A binder for this site had to pair with an exposed strand edge, cover a small hydrophobic patch and accommodate a helical face crowded with arginines. The target was the cytotoxic translational repressor of a toxin-antitoxin stability system from Alphaproteobacteria, and the starting design was an 84-residue minibinder.

Target sequence: MRQISYSRSAIRVLRRMPSNVAVLIRSKIEQYAENPVSQANNVRALKGRRGVRLRVGDWRVIMDDDGNVLAVLEIGPRGSVYE

Starting binder: PLSKYVEGTLMARSLRAIEKLFKEYGVTEEQKESLKNVADEVVFDILAPGKEFFNLEELDETFYEFYKTVKKEIKKRGIKKAFQ

Computed backbone of the complex, before any changes:
């Protein structure tokens, strides 16, 4: 599995959401890291900046995927991060 | 068997430790938020200054050790002094 790193911002959000939601989001991030095709229907390239957006239910995950390390930049509810 | 795996997927050890601490000592909602904010400051700003990206497993251990220290102080000094 590729290395996944999380920003301070993403960690703060993960630590303050309900634990079942945090587990689901982490699971989907890890699935993407292992095989991006597995999440293709939930992933979009960001508009106007480098990176991708992963949809997990009502949550959005902003990531930078350089092919080696997956950097989780932001996590937030729909409408609060890059729309 | 699988419950350990599910529970251990996201800083779960440190989160369980702080939840157990809150339940055991009956902290107020303000004290809960204060402790979470202090833990963030200690881990991110004091122990890892200038670091913006983390591996979750390493961070879980760091938060867990912090909450063990908080629990020790509460036992030693009482909850009011520990939350100053």
């Amino acid at each position: 599995m590729r290395q996944i790193s999380y920003s301070r911002s993403a960690i703060r959000v993960l630590r303050r959401m309900p634990s079942n939601v945090a587990v689901l989001i982490r699971s989907k991030i890890e699935q993407y890291a292992e095989n991006p095709v597995s999440q293709a229907n939930n992933v979009r390239a960001l508009k106007g900046r480098r990176g991708v957006r992963l949809r997990v239910g009502d949550w959005r995950v902003i990531m930078d995927d350089d092919g080696n390390v997956l950097a989780v930049l932001e996590i937030g509810p729909r409408g609060s991060v890059y729309e | 068997p699988l419950s350990k795996y599910v529970e251990g997927t996201l800083m779960a050890r440190s989160l369980r430790a702080i939840e157990k601490l809150f339940k055991e000592y009956g902290v107020t909602e303000e004290q809960k938020e204060s402790l979470k904010n202090v833990a963030d400051e200690v881990v991110f700003d004091i122990l890892a200054p200038g670091k913006e990206f983390f591996n979750l497993e390493e961070l879980d251990e760091t938060f867990y050790e912090f909450y063990k220290t908080v629990k020790k102080e509460i036992k030693k000094r009482g909850i009011k002094k520990a939350f100053q």

All structures and binding effects described here were computed, not measured. A script chose the edits, always in the binder, and each variant was compared with the template, the best design up to that point.

## F54E and F63D

Binder Phe54 paired its backbone with target Tyr6 and packed against Arg8 and Ile11, while Phe63 lay against target Arg15. Per the model, F54E with F63D probably lowered affinity sharply. No reliable pose emerged. Acids can suit arginines, but these probably could not make up for losing the aromatic packing.

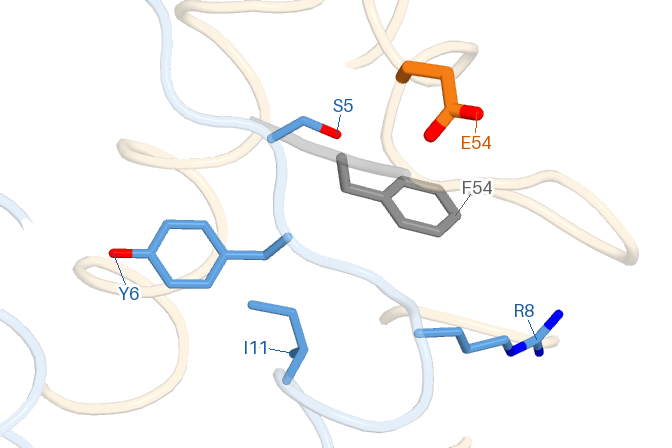
F54E near target Ser5, Tyr6, Arg8 and Ile11, with the old side chain gray, the new one orange and target residues blue. The close-ups each come from a single predicted structure, whose polar contacts are dashed; a bond that most other predictions lack is treated as absent in the text.

## F44Y and Y67D

Binder Phe44 covered target Arg8 and Ile11, and Tyr67 hydrogen-bonded to target Arg15. The binder with F44Y and Y67D was predicted to fall far short of the template. Its placement was uncertain. The added hydroxyl may have fitted poorly, or aspartate may have been too short to replace tyrosine.

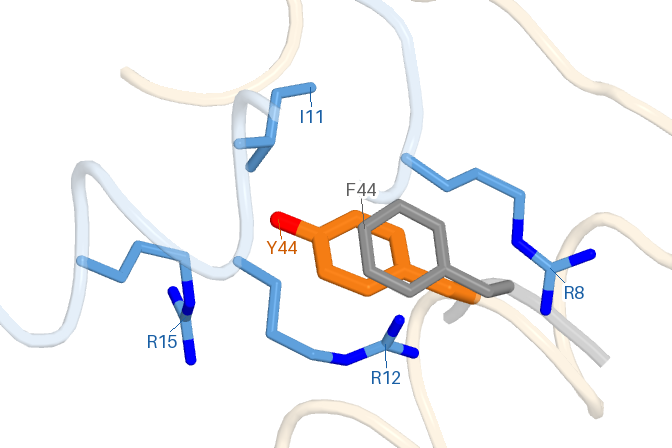
F44Y beside target Arg8, Ile11, Arg12 and Arg15.

## F53M and L59R

Binder Phe53 lay across target Ser5, Tyr6, Ser7 and Leu73, and Leu59 touched target Ile11. The F53M, L59R variant showed greatly reduced binding in the prediction. It had no dependable pose. Arginine plausibly brought unwelcome charge to a hydrophobic spot, though methionine may also have contributed.

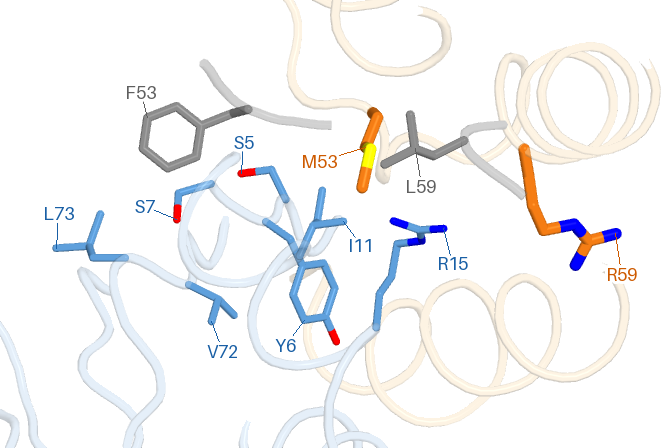
F53M and L59R laid onto the template's pose, near target Ser5, Tyr6, Ser7, Ile11, Arg15 and Leu73.

## F54D and Y67E

These edits replaced the binder's Phe54, on target Tyr6, Arg8 and Ile11, and Tyr67, bonded to target Arg15. Under this variant, the modelled interaction was strongly disfavoured. The docking was again unresolved, suggesting that simply adding negative charge was no substitute for aromatic rings.

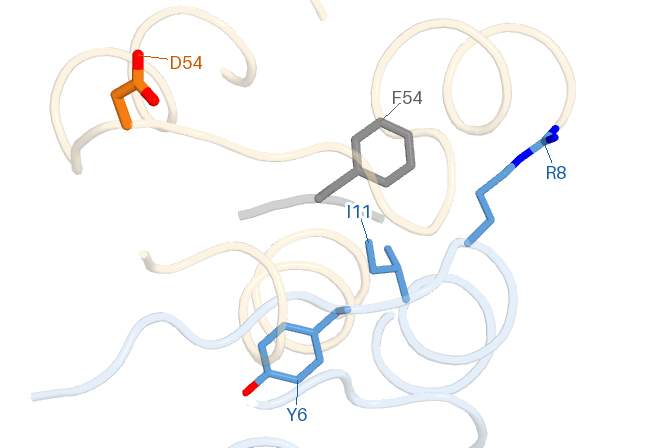
F54D laid onto the template's pose, with target Tyr6, Arg8 and Ile11.

## F44M and F63M

Binder Phe44 packed on target Arg8 and Ile11, and Phe63 on target Arg15. Once F44M and F63M were in the sequence, expected affinity was lower. The model could not place the binder confidently. Methionine is hydrophobic but flexible, so a flat ring may have mattered at one or both positions.

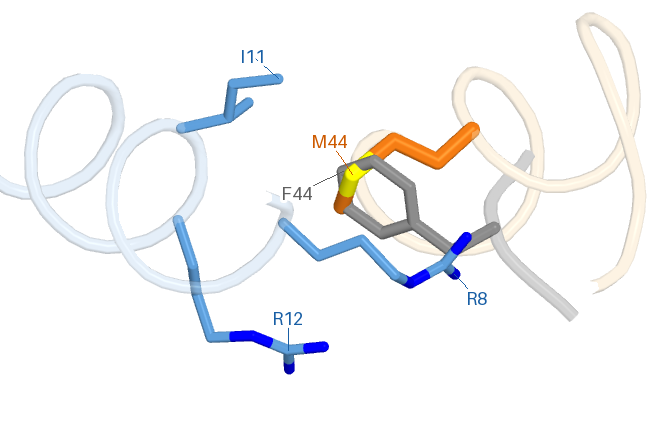
F44M among target Arg8, Ile11 and Arg12.

## K51L and L56G

Binder Lys51 only grazed target Arg8, whereas Leu56 nestled against target Tyr6, Ile11 and Arg26. Per the model, K51L with L56G probably cost a great deal of affinity. No clear pose remained. Glycine removed a packing side chain and may have loosened its helix, but its effect was not isolated.

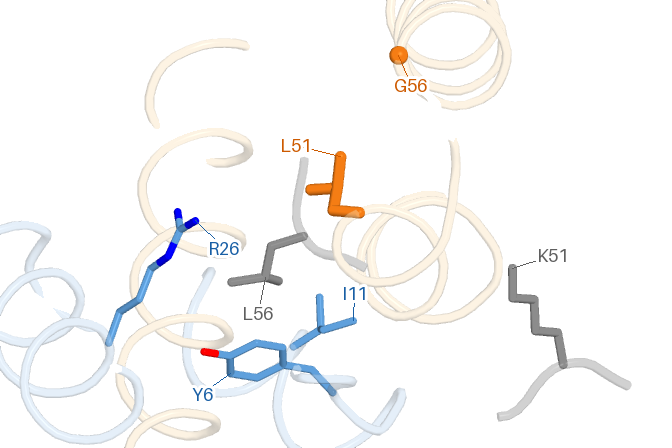
L56G and K51L laid onto the template's pose, with target Tyr6, Ile11 and Arg26.

## L10F and L47K

Neither Leu10 nor Leu47 of the binder made lasting contact with the target. The binder with L10F and L47K was predicted to outbind the template, and replaced it. Phe10 reached target Leu14, Ala22, Val23 and Arg26, while Lys47 still made no steady contact and binder Phe54 lost its packing on Ile11. The ring's added hydrophobic coverage was a plausible explanation, although an indirect effect of L47K remained possible.

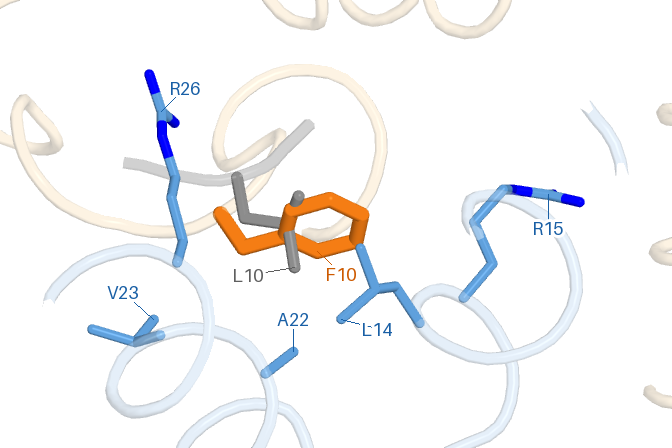
L10F with target Leu14, Arg15, Ala22, Val23 and Arg26.

## P49F and E57R

Binder Pro49 brushed target Arg8, and Glu57 formed a salt bridge with target Arg26. The P49F, E57R variant showed much weaker computed binding. Its pose was undetermined. Reversing the charge could have repelled Arg26, and removing proline could have reshaped the loop.

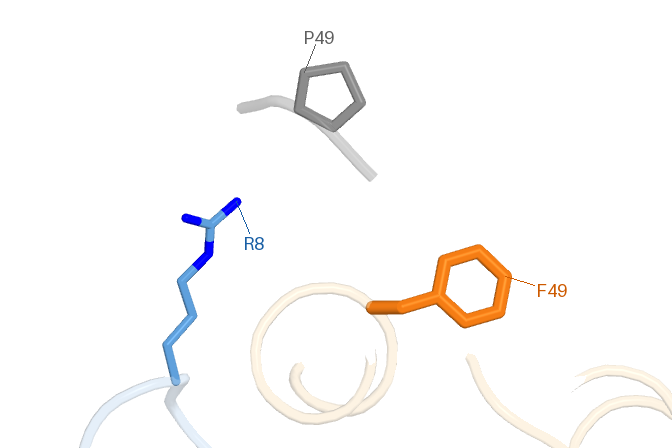
P49F laid onto the template's pose, beside target Arg8.

## E33Y and D40V

Binder Glu33 paired with target Arg16, while Asp40 formed salt bridges with target Arg12, Arg15 and Arg16. Under E33Y and D40V, the predicted interaction was heavily disfavoured. No trustworthy complex formed, probably because the arginine cluster had lost these acidic partners.

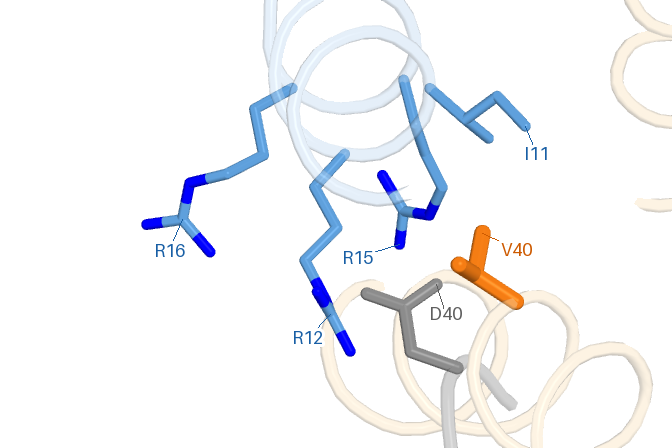
D40V facing target Ile11, Arg12, Arg15 and Arg16.

## D40Y and A48W

Binder Asp40 bridged that same cluster, and the backbone of Ala48 hydrogen-bonded to target Arg8. With D40Y and A48W in place, expected affinity was lower. Trp48 kept the backbone bond. Tyr40 packed on target Arg12 and bonded to the backbone of Arg8, which apparently did not repay the lost salt bridges.

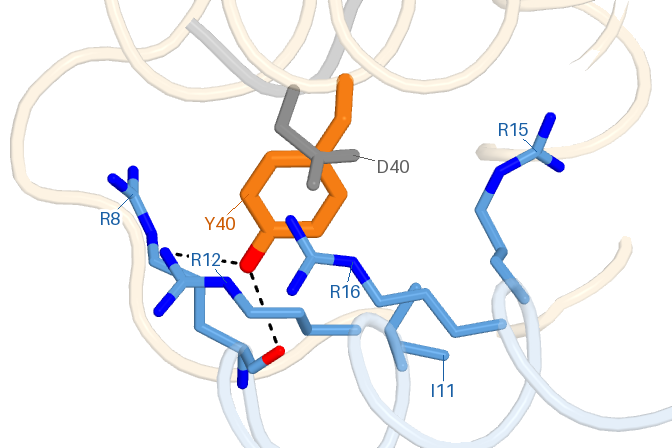
D40Y with target Arg8, Ile11, Arg12, Arg15 and Arg16.

## L56F and E57L

Binder Leu56 rested on target Tyr6 and Arg26, and Glu57 paired with that arginine. Per the model, L56F with E57L probably weakened binding greatly. The binder found no convincing position. The ring may have crowded the site, and leucine could not sustain the salt bridge.

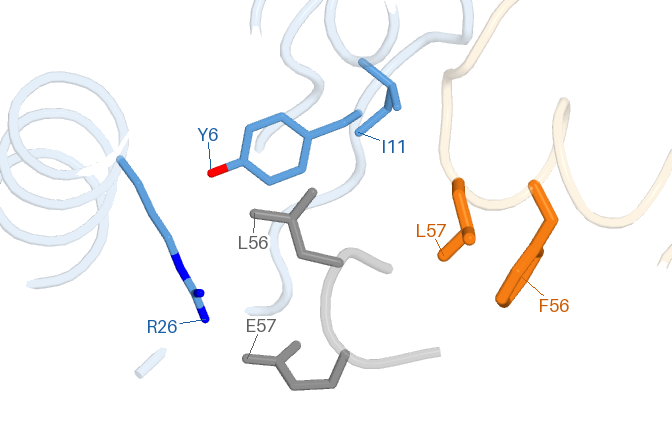
L56F and E57L laid onto the template's pose, near target Tyr6, Ile11 and Arg26.

## F53L and L56I

Binder Phe53 covered target Ser5, Tyr6, Ser7 and Leu73, while Leu56 touched target Tyr6 and Arg26. The binder with F53L and L56I roughly matched the template in predicted binding, and was not adopted. Leu53 retained only the serines, and Ile56 packed on target Tyr6 and Ile11. These conservative replacements seemingly preserved enough hydrophobic cover.

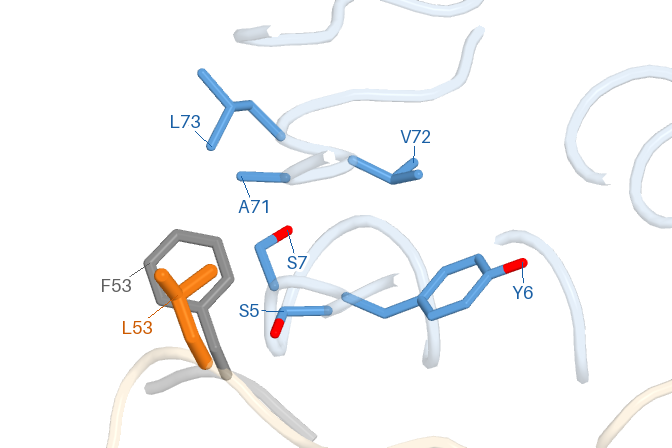
F53L over target Ser5, Tyr6, Ser7, Ala71, Val72 and Leu73.

## E33T and P49W

Binder Glu33 formed a salt bridge with target Arg16, and Pro49 lightly touched target Arg8. The E33T, P49W variant showed steeply reduced modelled binding. No pose was secure. As in earlier variants at these positions, a lost charge pair or an altered loop could have been responsible.

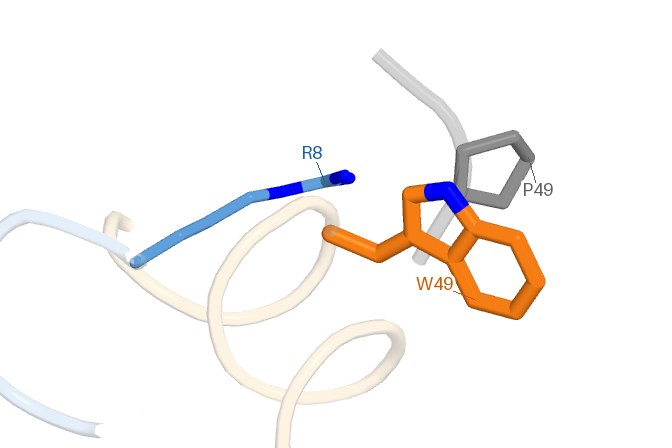
P49W laid onto the template's pose, next to target Arg8.

## K36F and N55S

Binder Lys36 packed against target Arg16, and Asn55 skimmed target Ile4. Under K36F and N55S, the predicted interaction was strongly favoured, and this variant became the template. Phe36 still packed on Arg16, while Ser55 grazed target Ile4 and Ser5. The pose shifted: binder Val6 gained target Arg26 and Ser27, Thr9 gained Arg26, and Phe10 left Leu14, Ala22 and Val23. Replacing a positive charge beside arginine with a ring may have helped, but neither edit was tested alone.

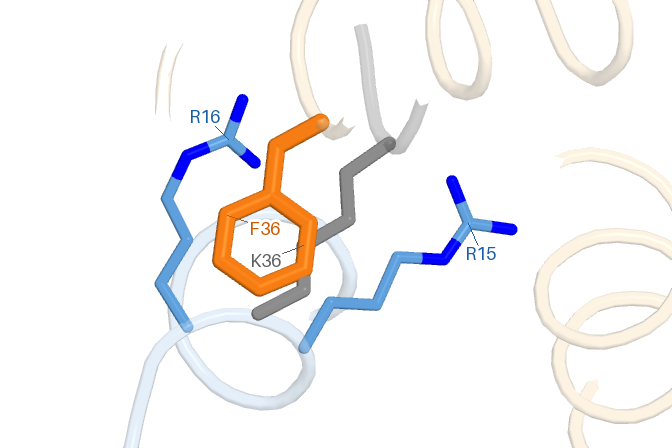
K36F beside target Arg15 and Arg16.

## V6A and L59I

Binder Val6 now packed on target Val23, Arg26 and Ser27, and Leu59 on target Tyr6, Ile11 and Arg26. Once V6A and L59I were introduced, computed affinity was lower. Ala6 no longer reached Val23, and Ile59 lost Arg26. Thinner packing along that target helix was a likely cause.

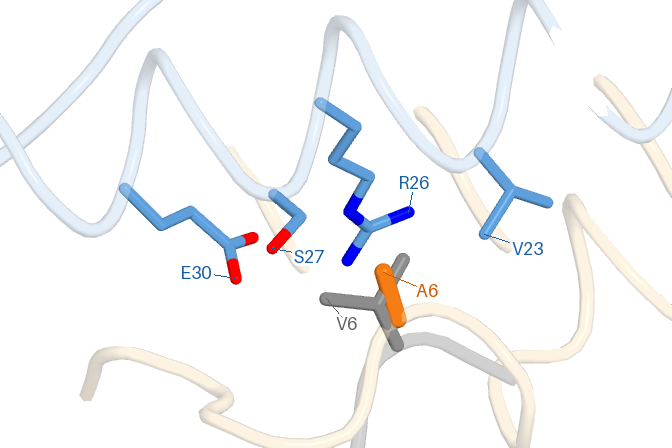
V6A facing target Val23, Arg26, Ser27 and Glu30.

## R16N and F66I

The binder's own Arg16 made only glancing contact with target Ser19, and its Phe66 packed on target Arg15. Per the model, R16N with F66I probably left affinity about the same, so the template stayed. Asn16 hydrogen-bonded to Ser19 and Ile66 kept the Arg15 contact, but binder Asn37 and Asp40 lost their bonds to target Arg16. Gains and losses may have cancelled.

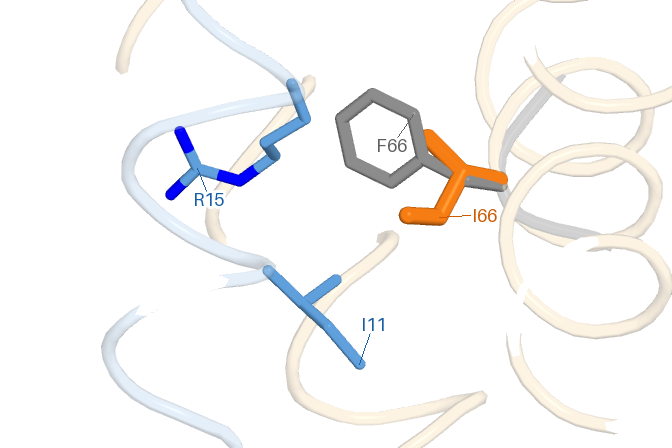
F66I near target Ile11 and Arg15.

## D40E and L56A

Binder Asp40 bridged target Arg12, Arg15 and Arg16, while Leu56, in the shifted pose, only brushed target Ile4, Tyr6, Arg26 and Glu30. The binder with D40E and L56A was predicted to roughly equal the template, which was retained. Glu40 kept the salt bridges, and Ala56 made a backbone hydrogen bond with Ile4. Charge seemed to matter more than length at position 40, and the leucine had little packing left to lose.

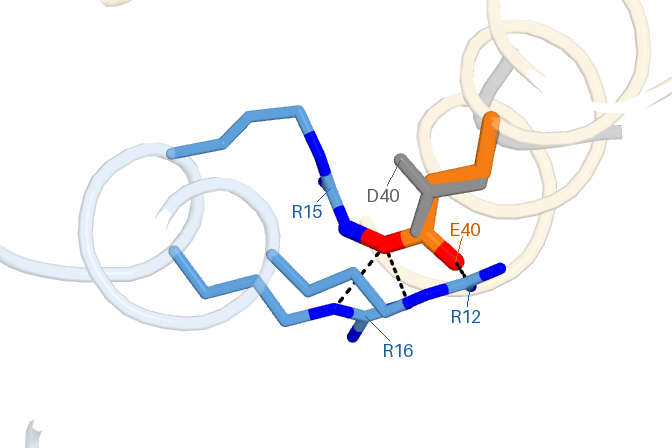
D40E among target Arg12, Arg15 and Arg16.

## E19M and D40E

Binder Glu19 hydrogen-bonded to the side chain and backbone of target Ser19, and Asp40 engaged the target's arginine cluster. The E19M, D40E variant showed far weaker predicted binding. Glu40 preserved the salt bridges, but Met19 made no stable contact, and the pose moved, taking binder Val6 off target Val23, Arg26 and Ser27. Since D40E had been tolerated alongside L56A, losing the Ser19 bonds was the likelier cause.

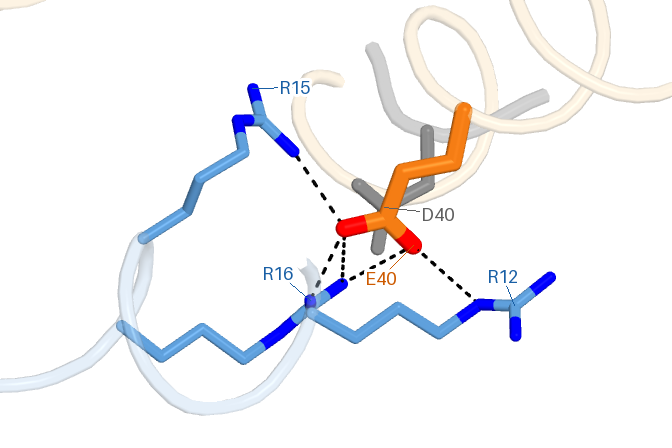
D40E with target Arg12, Arg15 and Arg16.

## F53M and D60Y

Binder Phe53 packed on target Ser5, Ser7 and Leu73, and Asp60 formed a salt bridge with target Arg26. Under F53M and D60Y, the modelled interaction was strongly disfavoured. Met53 added contacts with target Tyr6 and Ala71, but Tyr60 merely packed on Arg26, and binder Val6 lost its hold on that helix. The missing salt bridge may have been responsible, though methionine could not be cleared, having appeared only in much weaker variants.

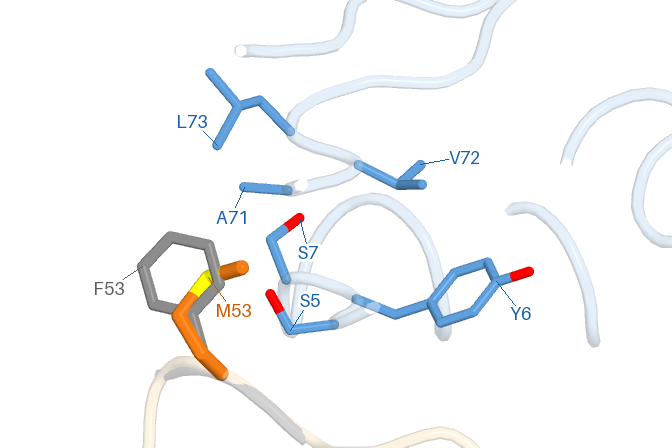
F53M over target Ser5, Tyr6, Ser7, Ala71, Val72 and Leu73.

## What the predictions favoured

The best design carried L10F, L47K, K36F and N55S. It had a confidently modelled interface and was predicted to bind far better than the start.

Final binder: PLSKYVEGTFMARSLRAIEKLFKEYGVTEEQKESLFNVADEVVFDIKAPGKEFFSLEELDETFYEFYKTVKKEIKKRGIKKAFQ

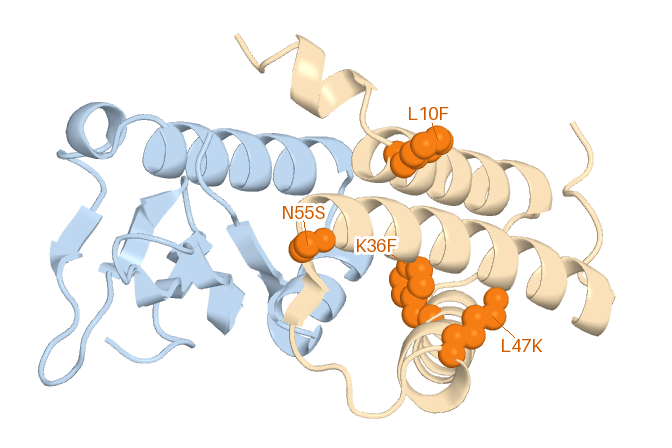
The final complex, with the target pale blue, the binder pale orange and side chains that differ from the start as orange spheres.

Because edits came in pairs, the preferences of single positions remained inferences. The predictions favoured acids that could reach the target's arginines: binder Asp40, or glutamate there, for Arg12, Arg15 and Arg16, and Asp60 for Arg26. Binder Asp45 also paired with target Arg8, and Glu19 supplied apparently important hydrogen bonds to target Ser19.

Between these polar anchors, the models favoured hydrophobic cover. Binder Phe44, Phe54 and Phe63 shielded target Ile11, and Phe36 lay against target Arg16. Leu59 and Val6 packed toward target Arg26, while the backbones of binder Glu52 and Phe54 paired with target Arg8 and Tyr6. There seemed to be room for leucine at binder position 53, isoleucine at 66 and, after the pose shift, alanine at 56.

The predictions argued against trading the central aromatic rings for acids or methionine, removing acids that formed salt bridges, placing positive charge near the target's arginines or Ile11, and replacing the binder's loop residue Pro49 with a bulky ring.